User: The target is a YdjC-like protein from Selenomonas.

Target sequence: MNMNNVALIKAAFKDLDAFSVTMDVDWASDYVIKEAVTFFQGCQIPLTLFFTHTSPYIHHLIRTESVSYGIHPNFIQPSSQGEDKEAVIHYCMTHFPQAEAFRAHRWYADNDIYTELYNRGIRYESNLCTMLDVIPPFVHRSGMVSFPAFFEDGAYLYHGLDLNFSSVKSYFEQPGVKVINIHPMHLLINTPDFQYMRDIKDSVSRDVWNSISDEIIEQIRNKAARGITDFITELADYLVQKNVPQYTLAQLYHMI

Starting binder: MILGGITESVLNKDENYLYEVWELYDEDTNTTTIIEVLYKFDDDDDDDDDDGYLILVEKRIIRR

All structures and binding outcomes here are computed predictions, with no affinity measurements behind them.

For the first trial, imagine a binder that differs from the template, meaning the best design so far, only by D48G. How would its predicted affinity compare?

Expert: It is comparable, so the starting design remains the template. This helical position only grazes the target's P78 with either residue, so removing the side chain probably costs little.

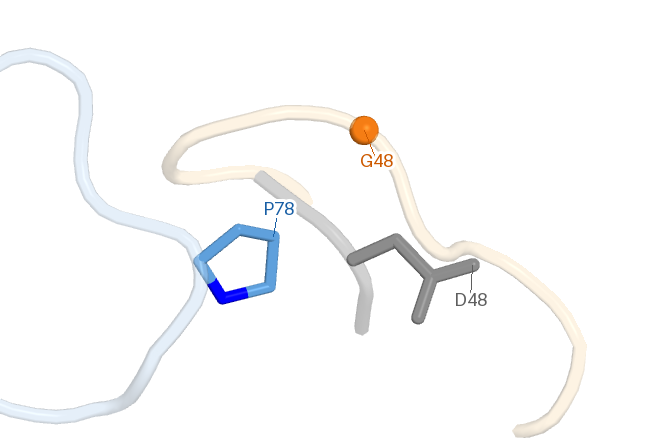
D48G beside the target's P78, with the old side chain gray, the new residue orange and the target's residues blue. Dashes in these pictures mark polar contacts in a single prediction; the discussion ignores those that don't recur across predictions.

User: If the binder carried W22Y, would its predicted binding get stronger?

Expert: No, it stays about the same, and the template keeps W22. On the binder's second strand, tyrosine rests against the target's L128 and F138 just as tryptophan does. The smaller aromatic ring seems sufficient to cover this hydrophobic patch.

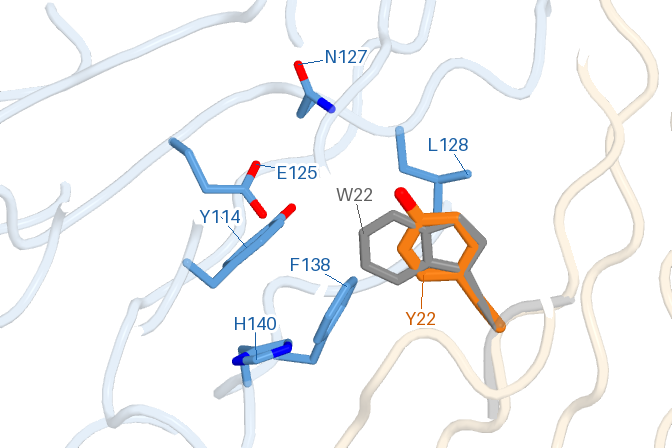
W22Y with the target's Y114, L128, F138 and H140.

User: Would the M1G variant be expected to bind weaker than the template, or stronger?

Expert: Stronger, most likely, and M1G enters the template. The binder's N-terminal methionine leans on the target's helical V6, whereas glycine makes a backbone-to-backbone hydrogen bond with it. Shedding the side chain may let the end of the chain approach more closely.

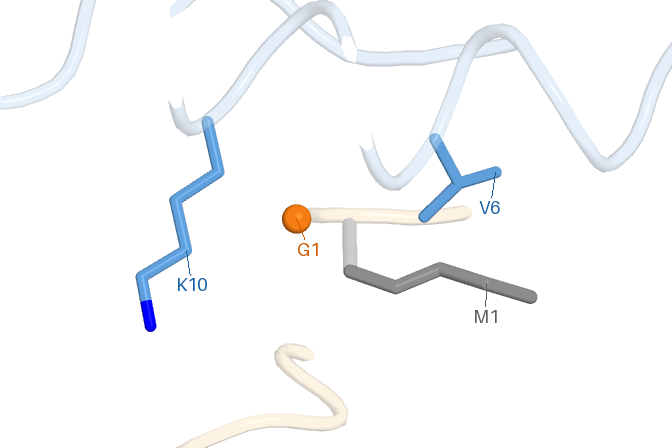
M1G near the target's V6 and K10.

User: Imagine L24N and D43L together. How would the predicted affinity compare?

Expert: It is lower, and neither mutation is kept. Position 24, on the second strand, still touches the target's F138, and loop position 43 still touches its R198. However, a polar amide now faces an aromatic ring, and a hydrocarbon replaces an acid beside arginine. Either mismatch could be responsible.

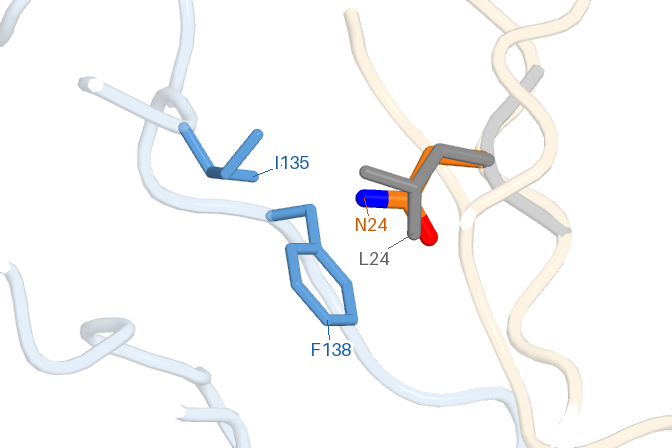
L24N with the target's I135 and F138.

User: If the binder carried W22V, would the model show stronger binding?

Expert: No, predicted binding weakens instead, so W22 stays. Valine keeps contact with the target's L128 but no longer reaches F138, and contacts also shift around the binder's D49. Since tyrosine is tolerated here, the position appears to need a side chain large enough to span both hydrophobic residues.

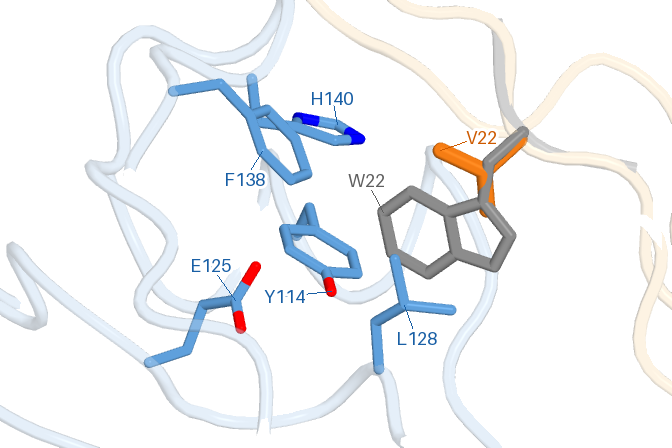
W22V with the target's Y114, L128, F138 and H140.

User: Would the D49S variant be predicted to bind weaker or stronger?

Expert: Probably neither, and the template is unchanged. In the binder's acidic loop, D49 lies against the target's S79 and S80 and has a backbone hydrogen bond with R206. Serine only skims that area, which suggests those contacts are dispensable.

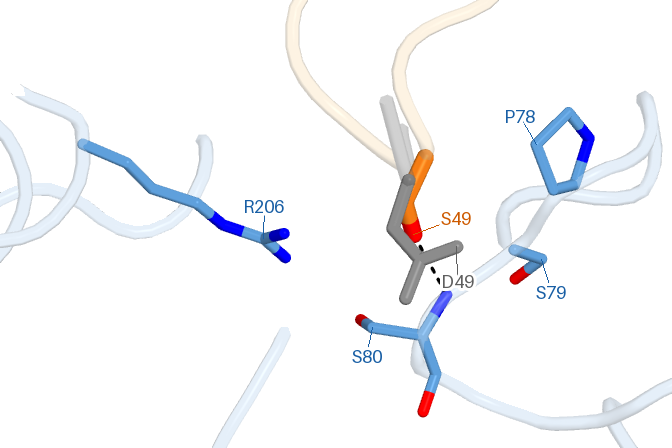
D49S near the target's P78, S79, S80 and R206.

User: Imagine the template with only Y53E. How would its computed affinity compare?

Expert: It is roughly unchanged, so Y53 remains. The loop tyrosine lies against the target's K201. Glutamate forms a salt bridge with that lysine but also comes close to the target's negatively charged D26, and attraction and repulsion may cancel.

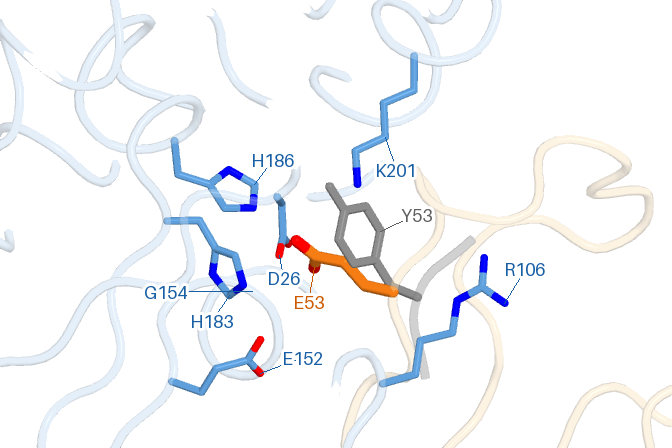
Y53E among the target's D26, R106, H186 and K201.

User: With I2L, would binding be expected to get stronger?

Expert: No, the prediction is about the same, and I2 stays. Both isomers sit against the target's P136 and F138 and keep the first strand's backbone hydrogen bond with the target's V139. The exact branching of this hydrophobic side chain seems unimportant.

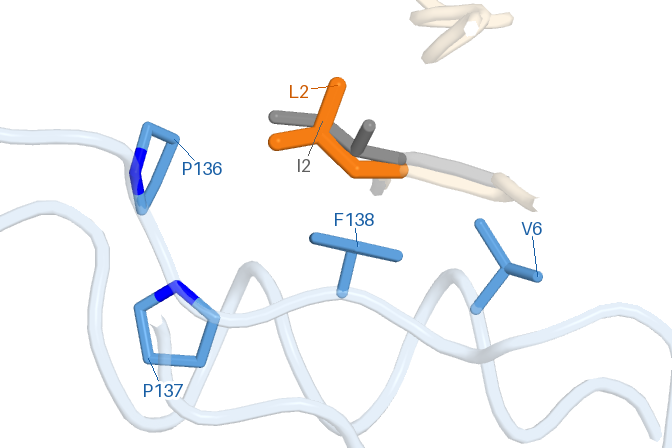
I2L beside the target's P136, P137 and F138.

User: Would a variant with L3V and K59M bind weaker or stronger in the model?

Expert: The two designs are predicted to be roughly equal, so neither mutation is adopted. Position 3 keeps the target's V6 and exchanges its M3 for its M1. On the fourth strand, K59 hydrogen-bonds to the backbone of the target's T130 and M131 and forms a salt bridge with D133. Methionine simply nestles against those residues, perhaps making up for the lost polar bonds.

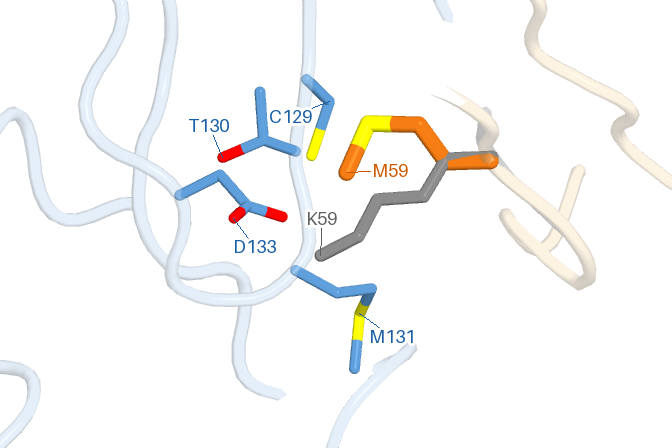
K59M with the target's T130, M131 and D133.

User: Imagine L3R combined with D50E. How would the predicted affinity compare?

Expert: It is higher, and both mutations join the template. On the first strand, R3 touches the target's M1 in place of its M3 and V6. In the acidic loop, E50 retains aspartate's contact with the target's W27 and hydrogen bonds with N74, S80 and H105. It gives up a backbone bond with P78 but adds a hydrogen bond to S79 and a salt bridge with R206. Glutamate's extra reach plausibly suits this polar site, although the gain cannot be assigned to either mutation alone.

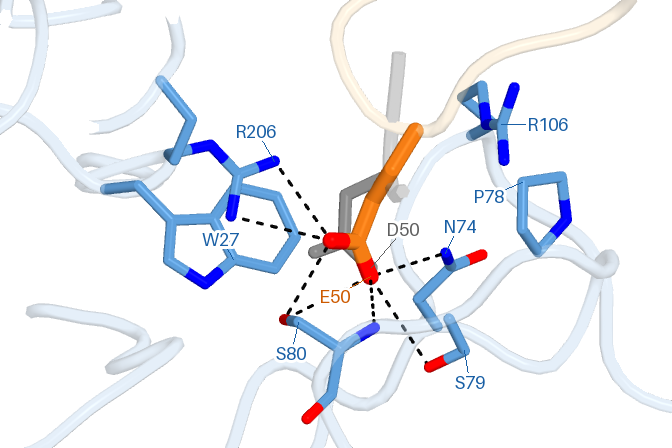
D50E among the target's W27, N74, S79, S80 and R206.

User: If the binder carried D42P, would its predicted binding get stronger?

Expert: Yes, and D42P is carried forward. In the loop after the third strand, D42 touches the target's F194 and forms a salt bridge with R198. Proline sits against the target's Y158 and F194, while the binder's D46 takes over the salt bridge. The binder's D46 and G52 also gain backbone hydrogen bonds with the target's R106. Proline's nonpolar ring probably suits the aromatic surface, and its rigidity may help organize the loop.

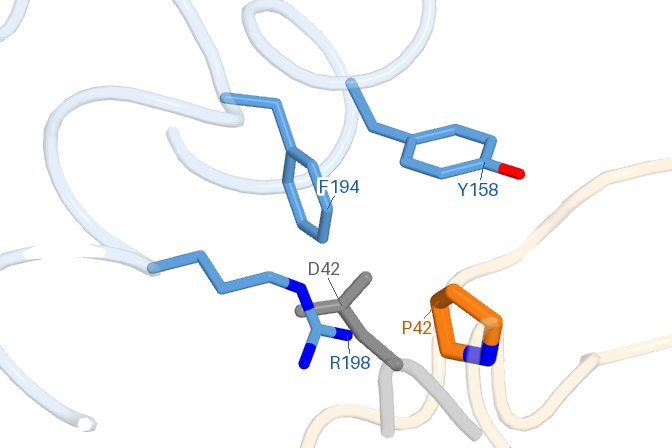
D42P with the target's Y158, F194 and R198.

User: Would the D51N variant be expected to bind weaker or stronger?

Expert: Probably neither, so the template keeps D51. The neutral amide loses the salt bridge with the target's R206 but preserves the backbone hydrogen bond with its K201. This charge may be expendable because the binder's neighboring E50 also pairs with that arginine.

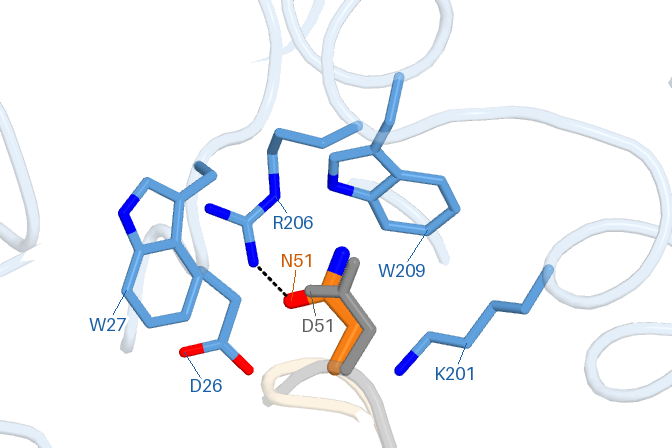
D51N near the target's W27, K201 and R206.

User: Imagine a version that differs only by E20Y. How would its modelled affinity compare?

Expert: It is far lower, and E20 stays. This second-strand glutamate hardly meets the target's W107, Y108 and A109, while tyrosine hydrogen-bonds to the backbone of W107 and A109. Elsewhere, though, the binder's D46 loses its bonds with the target's R106 and R198, and E50 loses its hydrogen bond to the target's N74. Fitting the bulky ring may disturb the acidic loop, but the contacts do not fully explain so large a drop.

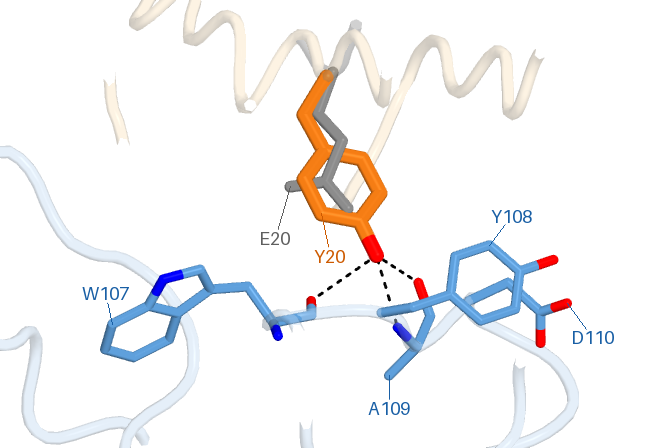
E20Y beside the target's W107, Y108, A109 and D110.

User: If the binder carried V57T, would the prediction be stronger binding?

Expert: No, it is about the same, and V57 is retained. This fourth-strand valine rests on the target's H159, whereas the similarly shaped but more polar threonine just brushes Y158 and H159. That contact appears to contribute little.

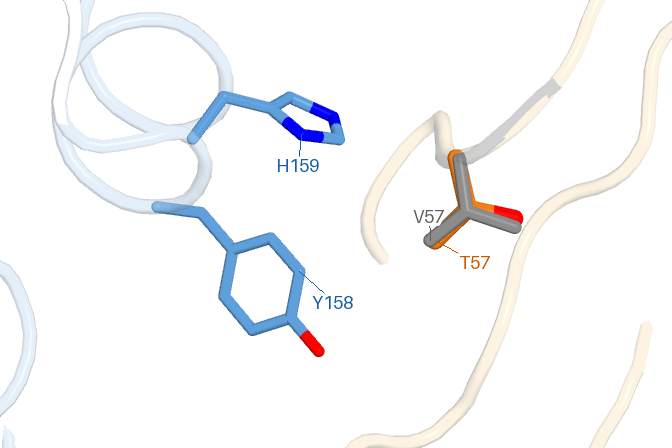
V57T next to the target's Y158 and H159.

User: Would V37N together with D51N be predicted to bind weaker or stronger?

Expert: Roughly equally, leaving the template as it is. On the third strand, V37 scarcely touches the target's L128 and C129, and asparagine adds a hydrogen bond to the C129 backbone. N51 again lacks the salt bridge with the target's R206. Since D51N alone makes little difference, the new hydrogen bond seems to bring no net benefit.

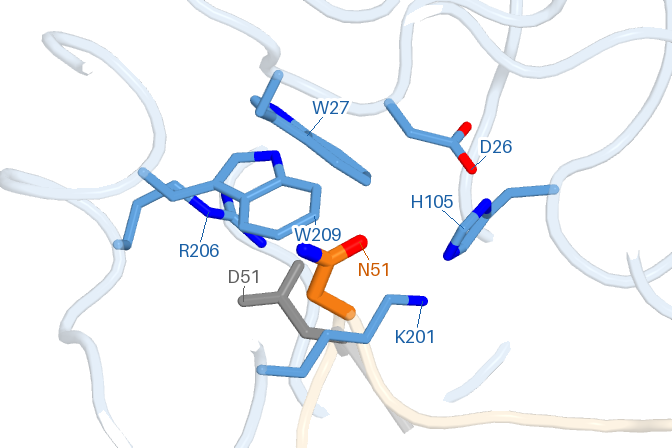
D51N, one of the paired mutations, with the target's W27, K201 and R206.

User: Imagine G5E on its own. How would the predicted affinity compare?

Expert: It is comparable, so G5 remains. The first-strand glycine has only glancing contact with the target's F138 and H140. Glutamate reaches the target's R141 and forms a salt bridge, while the binder's L11 loses contact with the target's Y108. That loss, or the cost of stripping water from the charges, may offset the new pairing.

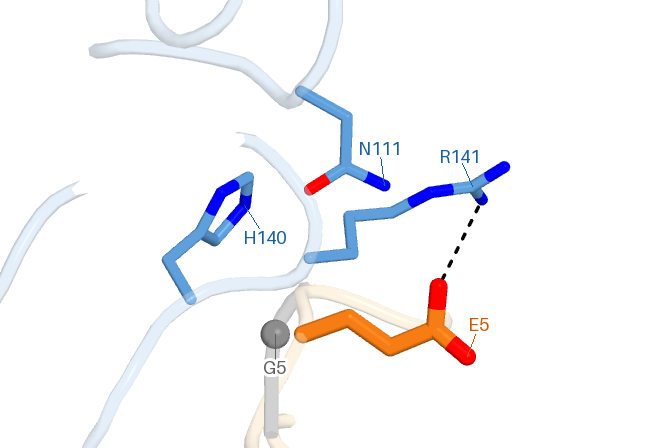
G5E with the target's N111, H140 and R141.

User: With D44P, would computed binding get stronger?

Expert: No, it stays about the same, and the mutation is not kept. Position 44, in the binder's short helix, has no lasting contact with the target as either residue. Unlike at position 42, proline finds no surface to rest on.

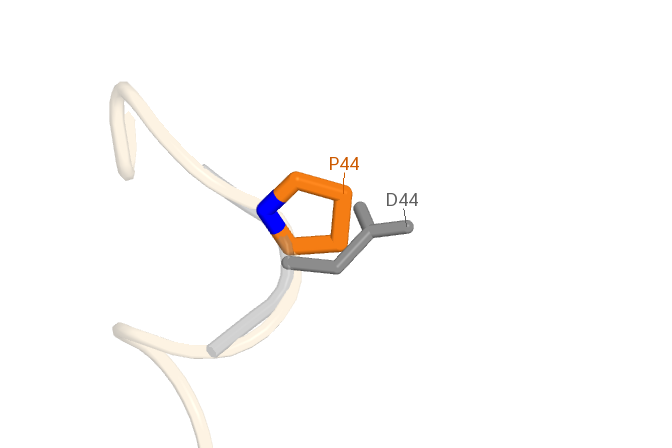
D44P, with no target residue close enough to be drawn.

User: Would a variant with I35R and E50D be expected to bind weaker or stronger?

Expert: Much weaker, most likely, so both mutations are dropped. On the third strand, I35 sits against the target's L128 and I135. Arginine keeps I135 and forms a salt bridge with D133, but loses L128. The whole binder shifts: D50 lacks glutamate's hydrogen bonds and only grazes the target's R206, and the binder's P42 leaves the target's Y158 and F194. Aspartate fills this site in earlier templates, so a charge on the hydrophobic patch is a plausible trigger, but the two mutations are not separated.

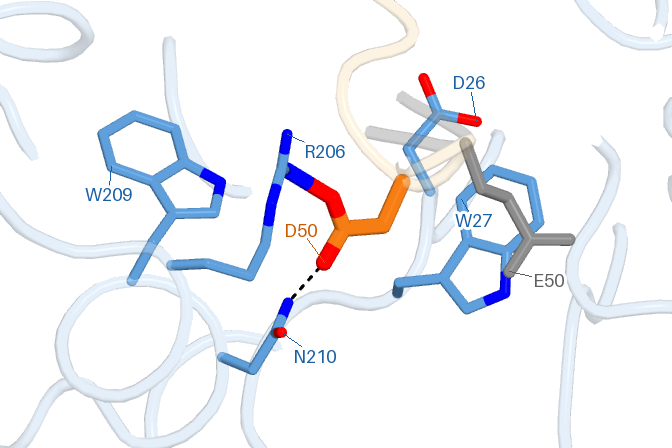
E50D with the target's D26, W27, R206 and W209, the old binder laid onto the new pose.

User: Which design is best overall, and what does this target want from a binder?

Expert: The best carries M1G, L3R, D42P and D50E. It is predicted to bind far more strongly than the starting design, with a confidently modelled interface.

Final binder: GIRGGITESVLNKDENYLYEVWELYDEDTNTTTIIEVLYKFPDDDDDDDEDGYLILVEKRIIRR

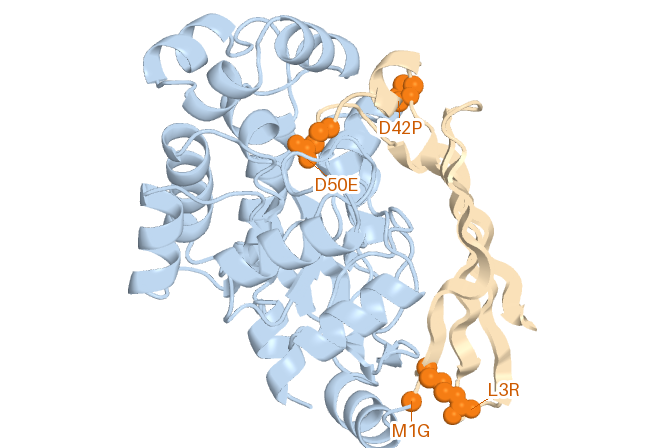
The final complex, with the target pale blue, the binder pale orange and the side chains that differ from the start as orange spheres.

The predictions favor a first strand that pairs its backbone with the target's V139 and R141, with glycine at binder position 1 and isoleucine or leucine at 2. The target's patch of L128, I135 and F138 appears to want an aromatic residue at binder position 22 and hydrophobic ones at 24 and 35. Its Y158 and F194 favor proline over aspartate at 42, alongside the binder's I55. The polar site around the target's N74, S79, S80 and R206 is well served by glutamate at 50, though that gain comes together with arginine at 3.

Binder positions 44, 48, 49, 51, 53, 57 and 59 tolerate the substitutions tried, and a new salt bridge or hydrogen bond does not by itself ensure better predicted binding. The predictions argue against valine at 22, tyrosine at 20 and, less certainly because those mutations come in pairs, polar or charged side chains at 24 and 35.